Client: The target is a ricin B lectin domain-containing protein from Xylariales, possibly just one domain of it. Which surface does my minibinder cover?

Target: MSYSADSLNGATVNFLNYGTGTALDLTAGNPANGTPLIGYQFHGGANQQWRLERADDSPVWPSWKIRSVQTGTYLDLAGGGSANGTQVQGWQGAATNNQLWRLVSADPSGRVVMIQNIGTATYVDLYNGNPANLTKITGWAGKVEDKNPHQLWRVQFVN

Starting binder: SIEEAYEETAKYMMSLLFLQDEVIEAEEEGESKEELEKKIKAFEEEFKSFKEFVDEVIEEYPSLKKMLKKIVKMFDEAAEKIKKIKAKN

Predicted complex (target, then binder):
């Protein structure tokens, strides 16, 4: 896998939880700030599609804004909170660490990643690894070596 | 306004997700029947309030009907899970 600007910038992807197969989903495609992110059965709709926008030119640690195809709002860690259980939400674009993420490779293929907030170093987490629809998505502490499936996401390119 | 309707809907969705988790966690942790029933009631009351809000918004803004009905249906699924927990306990 490569995190280079050439391979990911401008790509549209689904994020499918490695443990459950459910998708990172902006609930009902609601454009309002504060709309919760959830785990939901994969259907490929635009509220499960995310456009990756390179946020800097760092060759070492690229960061990304992750924009909903449905709404144009961004994956946002509420208030930049570092506590486990901090809400992950849709929010209008802003110059804030709340909306800056690293895609940390978790396997040799690079197709399985952890989604880490630049400001807090916490990860996009499927609450309790629950496969049910309407499972909340939160920021949660983690480590790549733990291979916690709650925090592992398979990147699937949308064509 | 339509914007206020979207914002209030987002707040309801957050509240319902929180209350759903409270019920699930209470059952998993083996909380008392009284505490579990209290949390179930809180979810049921909030969902009723949400459905009333949805009816009002749809009357005022018919263009939002499809989205709001979809959200109600999504949370009907959560309500069915909670109903099973209630019957089990």
């Amino acid at each position: 896998m490569s995190y280079s600007a050439d391979s990911l910038n401008g790509a549209t992807v689904n994020f499918l939880n490695y443990g459950t197969g459910t998708a990172l989903d902006l609930t009902a495609g609601n454009p309002a700030n504060g709309t919760p992110l959830i785990g939901y059965q994969f259907h490929g709709g635009a509220n499960q599609q995310w456009r990756l926008e390179r946020a800097d030119d760092s060759p070492v640690w690229p960061s990304w804004k992750i924009r909903s195809v449905q709404t144009g709002t961004y994956l946002d860690l509420a208030g930049g909170g570092s506590a486990n259980g901090t809400q992950v939400q849709g929010w209008q674009g802003a110059a804030t660490n709340n909306q800056l993420w690293r895609l940390v490779s978790a396997d040799p293929s690079g197709r399985v990643v952890m989604i880490q907030n630049i400001g807090t170093a916490t990860y996009v987490d499927l609450y309790n690894g629950n496969p049910a629809n309407l499972t909340k998505i939160t920021g949660w502490a983690g480590k790549v070596e733990d291979k916690n499936p709650h925090q592992l996401w398979r990147v699937q390119f949308v064509n | 306004s339509i914007e206020e309707a979207y914002e209030e809907t987002a707040k309801y969705m957050m509240s319902l997700l929180f209350l759903q988790d409270e019920v699930i966690e209470a059952e998993e942790e083996g909380e008392s029947k009284e505490e579990l029933e209290k949390k179930i009631k809180a979810f049921e009351e909030e969902f009723k309030s949400f459905k009333e809000f949805v009816d009002e918004v749809i009357e005022e803004y018919p263009s939002l009907k499809k989205m709001l009905k979809k959200i109600v249906k999504m949370f009907d699924e959560a309500a069915e899970k909670i109903k099973k927990i209630k019957a089990k306990n």

Consultant: Mostly loops, including target residues T27, A28, N30 to P36 and several from Y127 to N133. Strands contribute I38, Y40, Q87, L134 and K136. The binder faces them with helices 1 and 3. All structures and binding outcomes here are computed predictions, with no assay behind them. Each candidate is compared with the template, the best design so far.

Client: Would you be able to tell me whether F75M damages the interface?

Consultant: Yes, predicted binding suffers badly. Binder F75, in helix 3, rests against target L134, which methionine only grazes. Binder L17 also loses target I38, and new contacts with target Y40 don't compensate. The rigid ring probably supports the surrounding packing, so F75 stays.

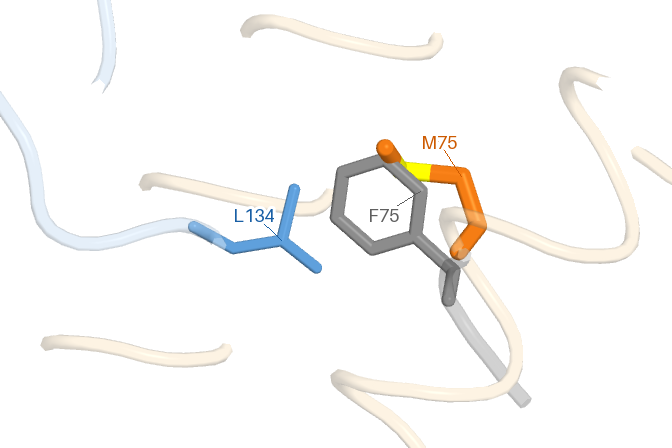
F75M beside target L134, with the old side chain gray, the new one orange and target residues blue. Throughout, dashed lines are the polar contacts of just the one model drawn; the text goes by what most predictions agree on, which may be fewer bonds.

Client: Is Q20L a neutral change for binding?

Consultant: Yes, it is predicted to be neutral. Binder Q20, in helix 1, hydrogen-bonds to the backbone of target L134. Leucine makes a nonpolar contact with that residue instead, apparently an even trade. The template keeps glutamine.

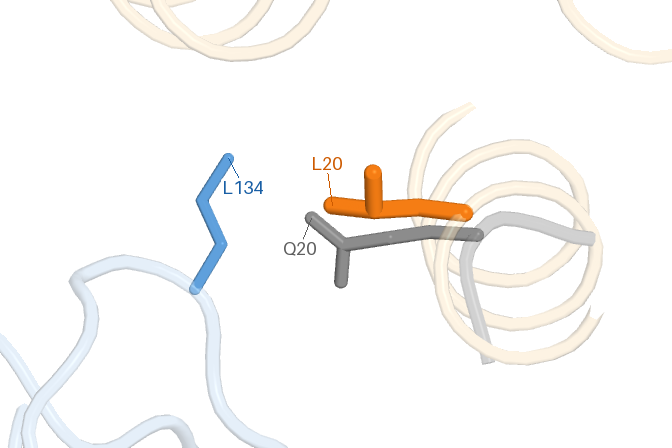
Q20L beside target L134.

Client: Does A10L help or hurt?

Consultant: It hurts predicted binding severely. Binder A10, in helix 1, lightly brushes the target loop from N30 to P36. Leucine presses against A32, G34 and T35, but binder Y6, M13 and M14 lose contacts with target N30, P36 and Q87, respectively. The bulk probably props the helix away, and alanine stays.

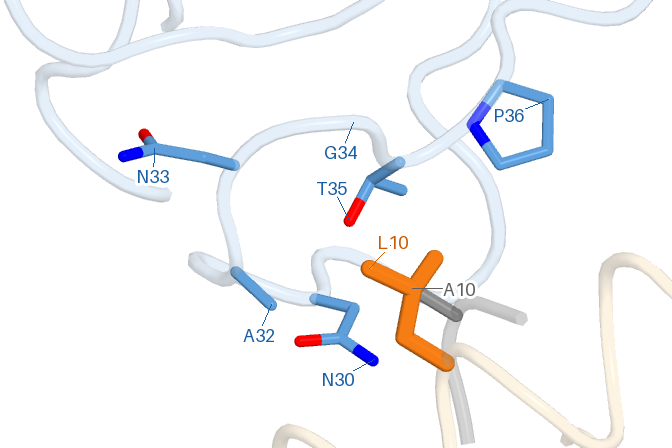
A10L against the target loop at N30 and A32 to P36.

Client: Does Y6R make the binder stickier?

Consultant: Yes, stickier in the prediction. Early in helix 1, either residue lies against target P31 and has a backbone hydrogen bond with N30. Binder M67 now reaches N30 too, but the contacts don't clearly explain the gain. Y6R enters the template.

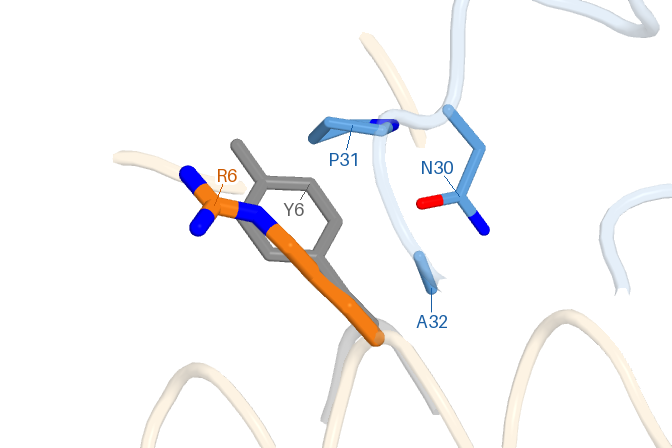
Y6R near target N30, P31 and A32.

Client: Would M14V damage the interface?

Consultant: No, it likely benefits binding. In helix 1, valine touches target P36 and Q87, just as methionine does in the template. A shorter side chain may fit more easily, though the unchanged contacts can't establish that. M14V is carried forward.

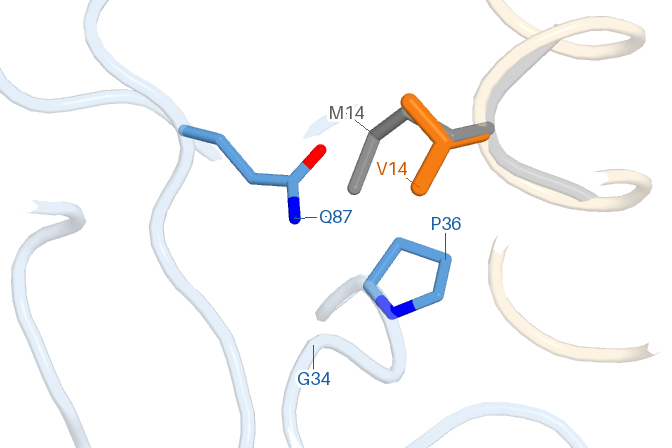
M14V near target G34, P36 and Q87.

Client: Is M13Q neutral?

Consultant: No, it is predicted to be detrimental. Binder M13, in helix 1, nestles among target T27, N30 and P36. Glutamine still touches T27 and P36, and hydrogen-bonds to N30 and the T27 backbone. Those bonds may not repay the cost of stripping water from an amide. Methionine remains.

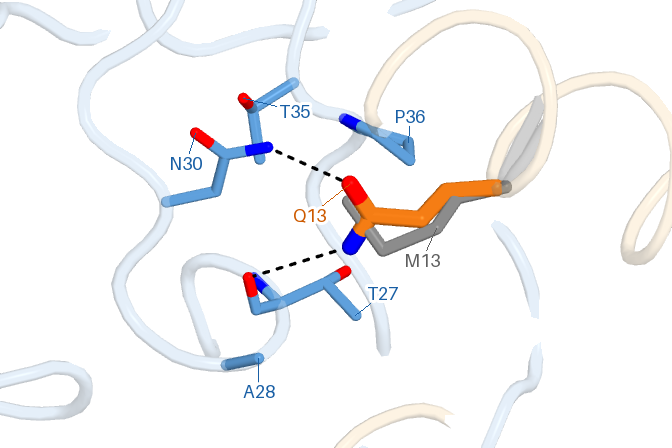
M13Q among target T27, A28, N30, T35 and P36.

Client: Does M74F help or hurt?

Consultant: It hurts modelled binding a great deal. Binder M74, in helix 3, spans target Y40 and L134. Phenylalanine keeps Y40 but trades L134 for T27 and A28. A flexible chain seems to fit this space better than a ring, so M74 stays.

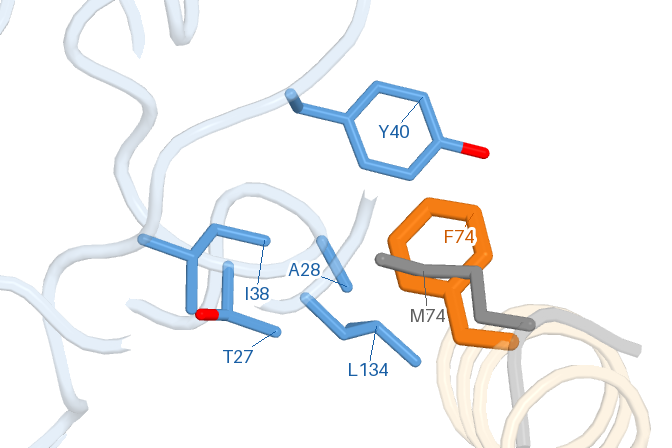
M74F with target T27, A28, I38, Y40 and L134.

Client: Does K70R make it stickier?

Consultant: No, it should be about equally sticky. Binder K70, in helix 3, leans on target A28. Arginine finds no lasting partner, while binder M74 picks up target T27. The lysine contact looks dispensable, though the template retains it.

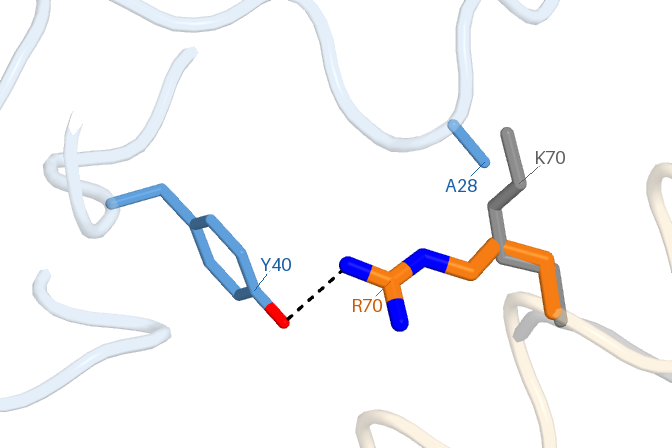
K70R near target A28 and Y40.

Client: Can you tell me whether K81R damages the interface?

Consultant: No, binding likely holds. Binder K81, late in helix 3, skims target A132, whereas arginine hydrogen-bonds to the N133 backbone. At the interface's edge, water may compete too well for that bond to add much. The mutation isn't kept.

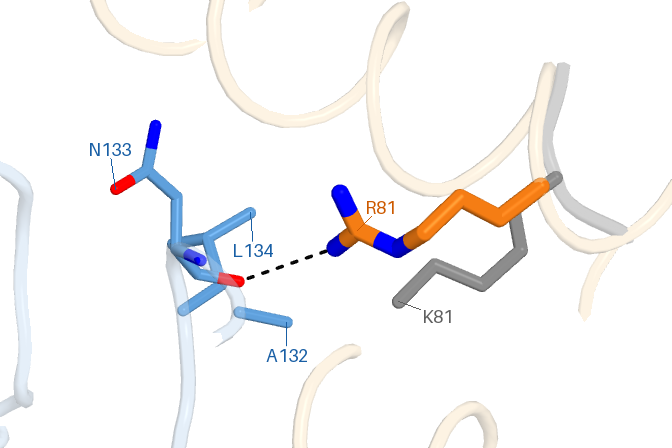
K81R near target A132, N133 and L134.

Client: Is K70E a neutral change?

Consultant: Yes, neutral by prediction. Glutamate has only a faint contact with target A28, where lysine sits more closely. With arginine also tolerated, neither charge nor that contact seems important here. The template is unchanged.

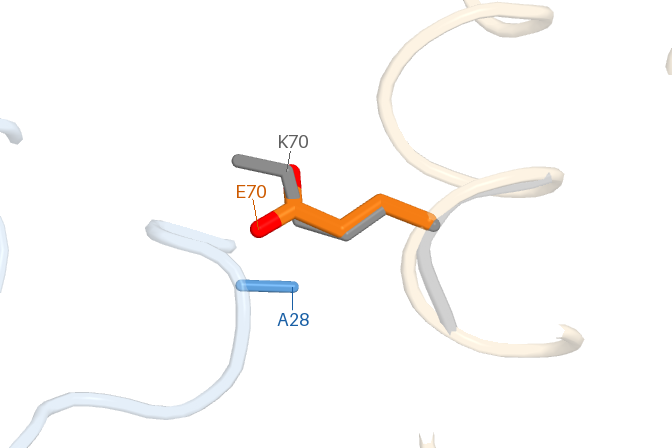
K70E beside target A28.

Client: Do V14S, D21A and E25D together help or hurt?

Consultant: They help predicted binding. All lie in helix 1. S14 replaces valine's packing against target P36 and Q87 with a hydrogen bond to Q87. A21 gives up aspartate's salt bridge to target K136, but touches K136 and Y127. D25 keeps glutamate's packing and hydrogen bond with target Y127 and adds a bond to N128. Binder A10 also settles against target T35. Shorter side chains may let the helix sit closer, but no single mutation can take the credit. All three join the template.

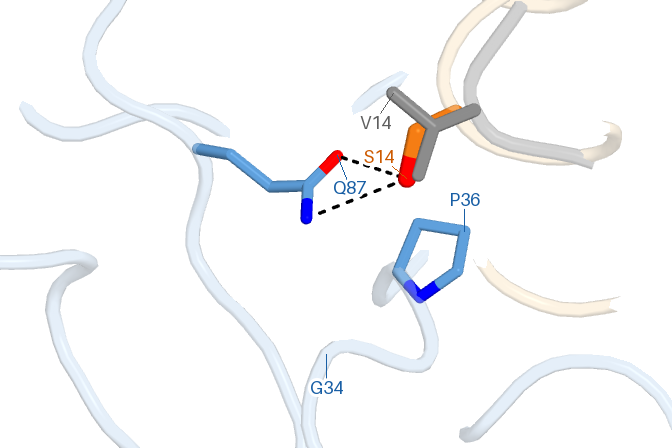
V14S near target G34, P36 and Q87.

Client: Do E7D, I71M and M74W make it stickier?

Consultant: No, the prediction is far less sticky. In helix 1, position 7 remains at the fringe of target A32. In helix 3, methionine keeps I71's contact with target A28. W74 retains target Y40 and L134, adding A28 and a hydrogen bond to Y40, yet binder M13 loses target N30. Crowding by the ring would echo M74F, but the three mutations can't be separated. None is kept.

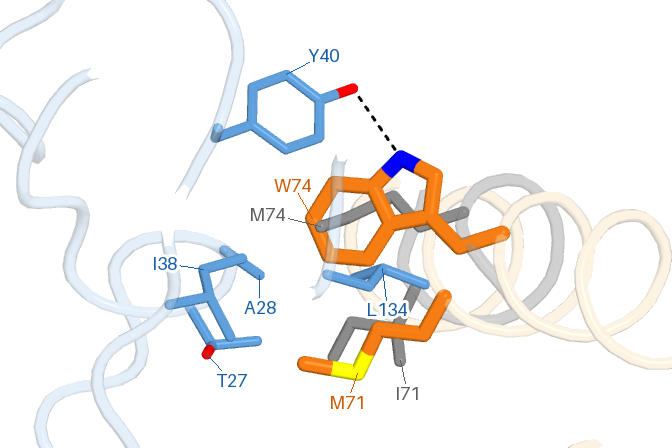
M74W and I71M with target T27, A28, I38, Y40 and L134.

Client: Would E52K, V54A and I82V damage the interface?

Consultant: No, binding is expected to hold. Binder positions 52 and 54 are in helix 2, and 82 is in helix 3. None engages the target consistently before or after, which probably explains the indifference. The template stays as it is.

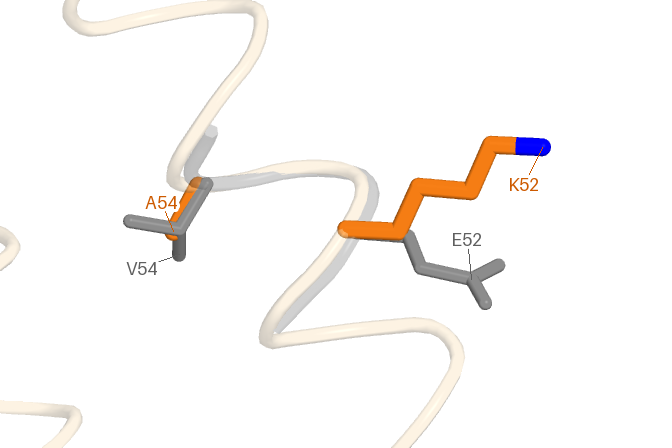
E52K and V54A, with no target residue close enough to draw.

Client: Is M13F neutral?

Consultant: No, it is highly detrimental to predicted binding. Phenylalanine keeps methionine's contacts with target T27 and P36, but leaves N30 and reaches I38 and L134, where binder L17 already sits. Taken with M13Q, this suggests the position needs both nonpolar character and a slim, flexible shape. M13 stays.

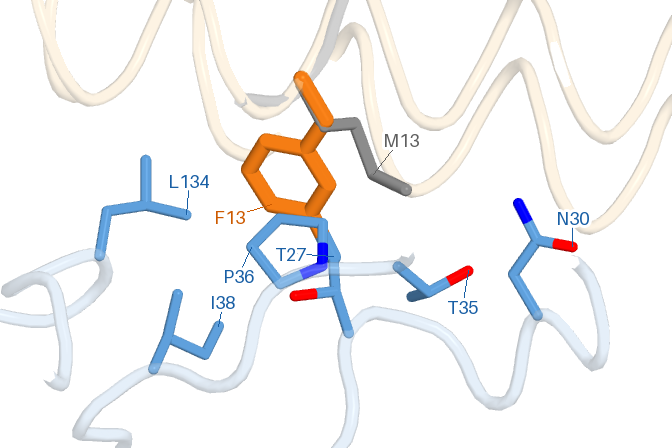
M13F among target T27, N30, T35, P36, I38 and L134.

Client: Do R6Q, L17E and I71A help or hurt?

Consultant: They hurt predicted binding greatly. The candidate can't be placed reliably on the target, so its contacts are unknown. In the template, R6 meets target N30 and P31, I71 meets A28, and L17, in helix 1, covers P36, I38 and L134. A charge on that nonpolar patch is a plausible cause, but the other mutations may contribute. All are dropped.

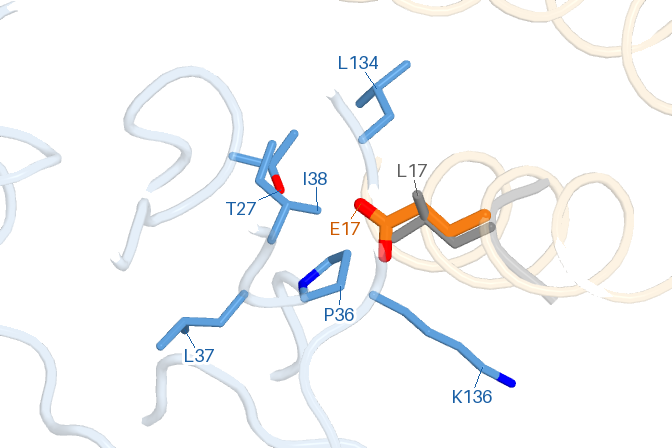
L17E laid onto the earlier design's pose, with target T27, P36, L37, I38, L134 and K136.

Client: Does F18S make it stickier?

Consultant: No, it is modelled as about equally sticky. Binder position 18, in helix 1, only brushes target K136 with either side chain, so the ring seems to contribute little to the interface. The template keeps F18.

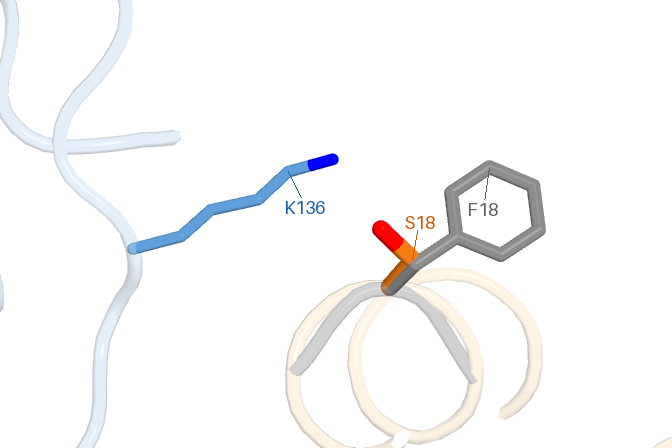
F18S near target K136.

Client: Could you tell me whether L17A damages the interface?

Consultant: Yes, binding likely suffers heavily. Alanine loses leucine's contacts with target P36 and I38 and scarcely reaches L134 and K136. This mutation comes alone and adds no charge, suggesting that the patch needs filling with nonpolar bulk. L17 stays.

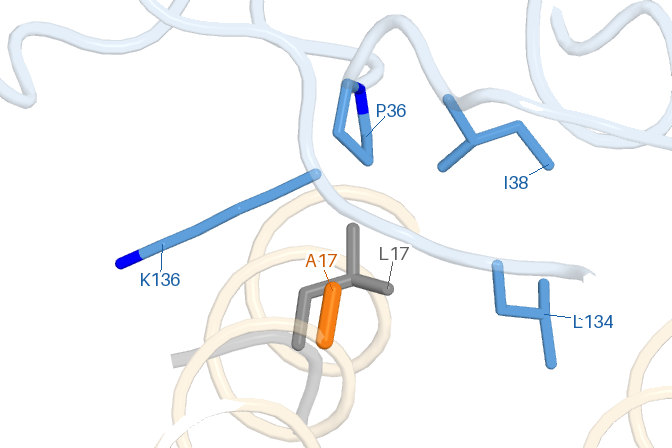
L17A facing target P36, I38, L134 and K136.

Client: Which design is best overall?

Consultant: The one carrying Y6R, M14S (by way of valine), D21A and E25D. Its predicted binding is far better than the starting binder's, and its interface is modelled with confidence.

Final binder: SIEEAREETAKYMSSLLFLQAEVIDAEEEGESKEELEKKIKAFEEEFKSFKEFVDEVIEEYPSLKKMLKKIVKMFDEAAEKIKKIKAKN

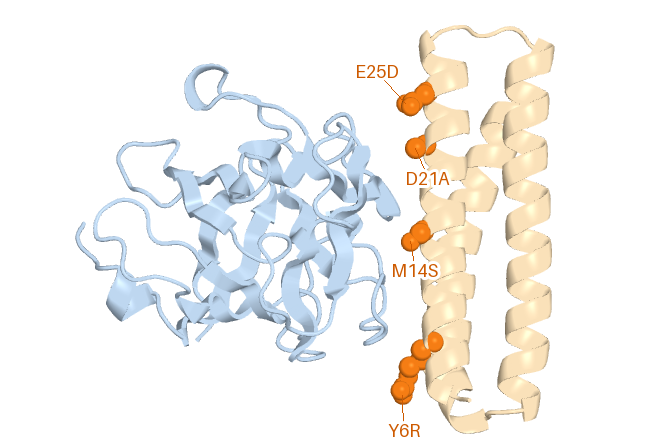
The whole final complex, with the target pale blue, the binder pale orange and side chains that differ from the start as orange spheres.

Client: What does this target want from a binder?

Consultant: The predictions favor a closely fitted nonpolar center. Binder L17 covers target P36, I38 and L134, and F75 also meets L134. Flexible methionines suit position 13, against target T27, N30 and P36, and position 74, against Y40 and L134.

Around that center, they favor arginine at binder position 6, alanine at 10, and something smaller than methionine at 14, beside target Q87. S14, A21 and D25 do well as a set, with the last two facing the target's Y127 region. Binder positions 18, 20, 70 and 81 tolerate the substitutions tried.

They argue against bulk at 10, rings at 13 or 74, an amide at 13, shrinking L17 and replacing the ring at 75 with methionine. Extra hydrogen bonds alone don't guarantee better predicted binding, so preserve the central fit first.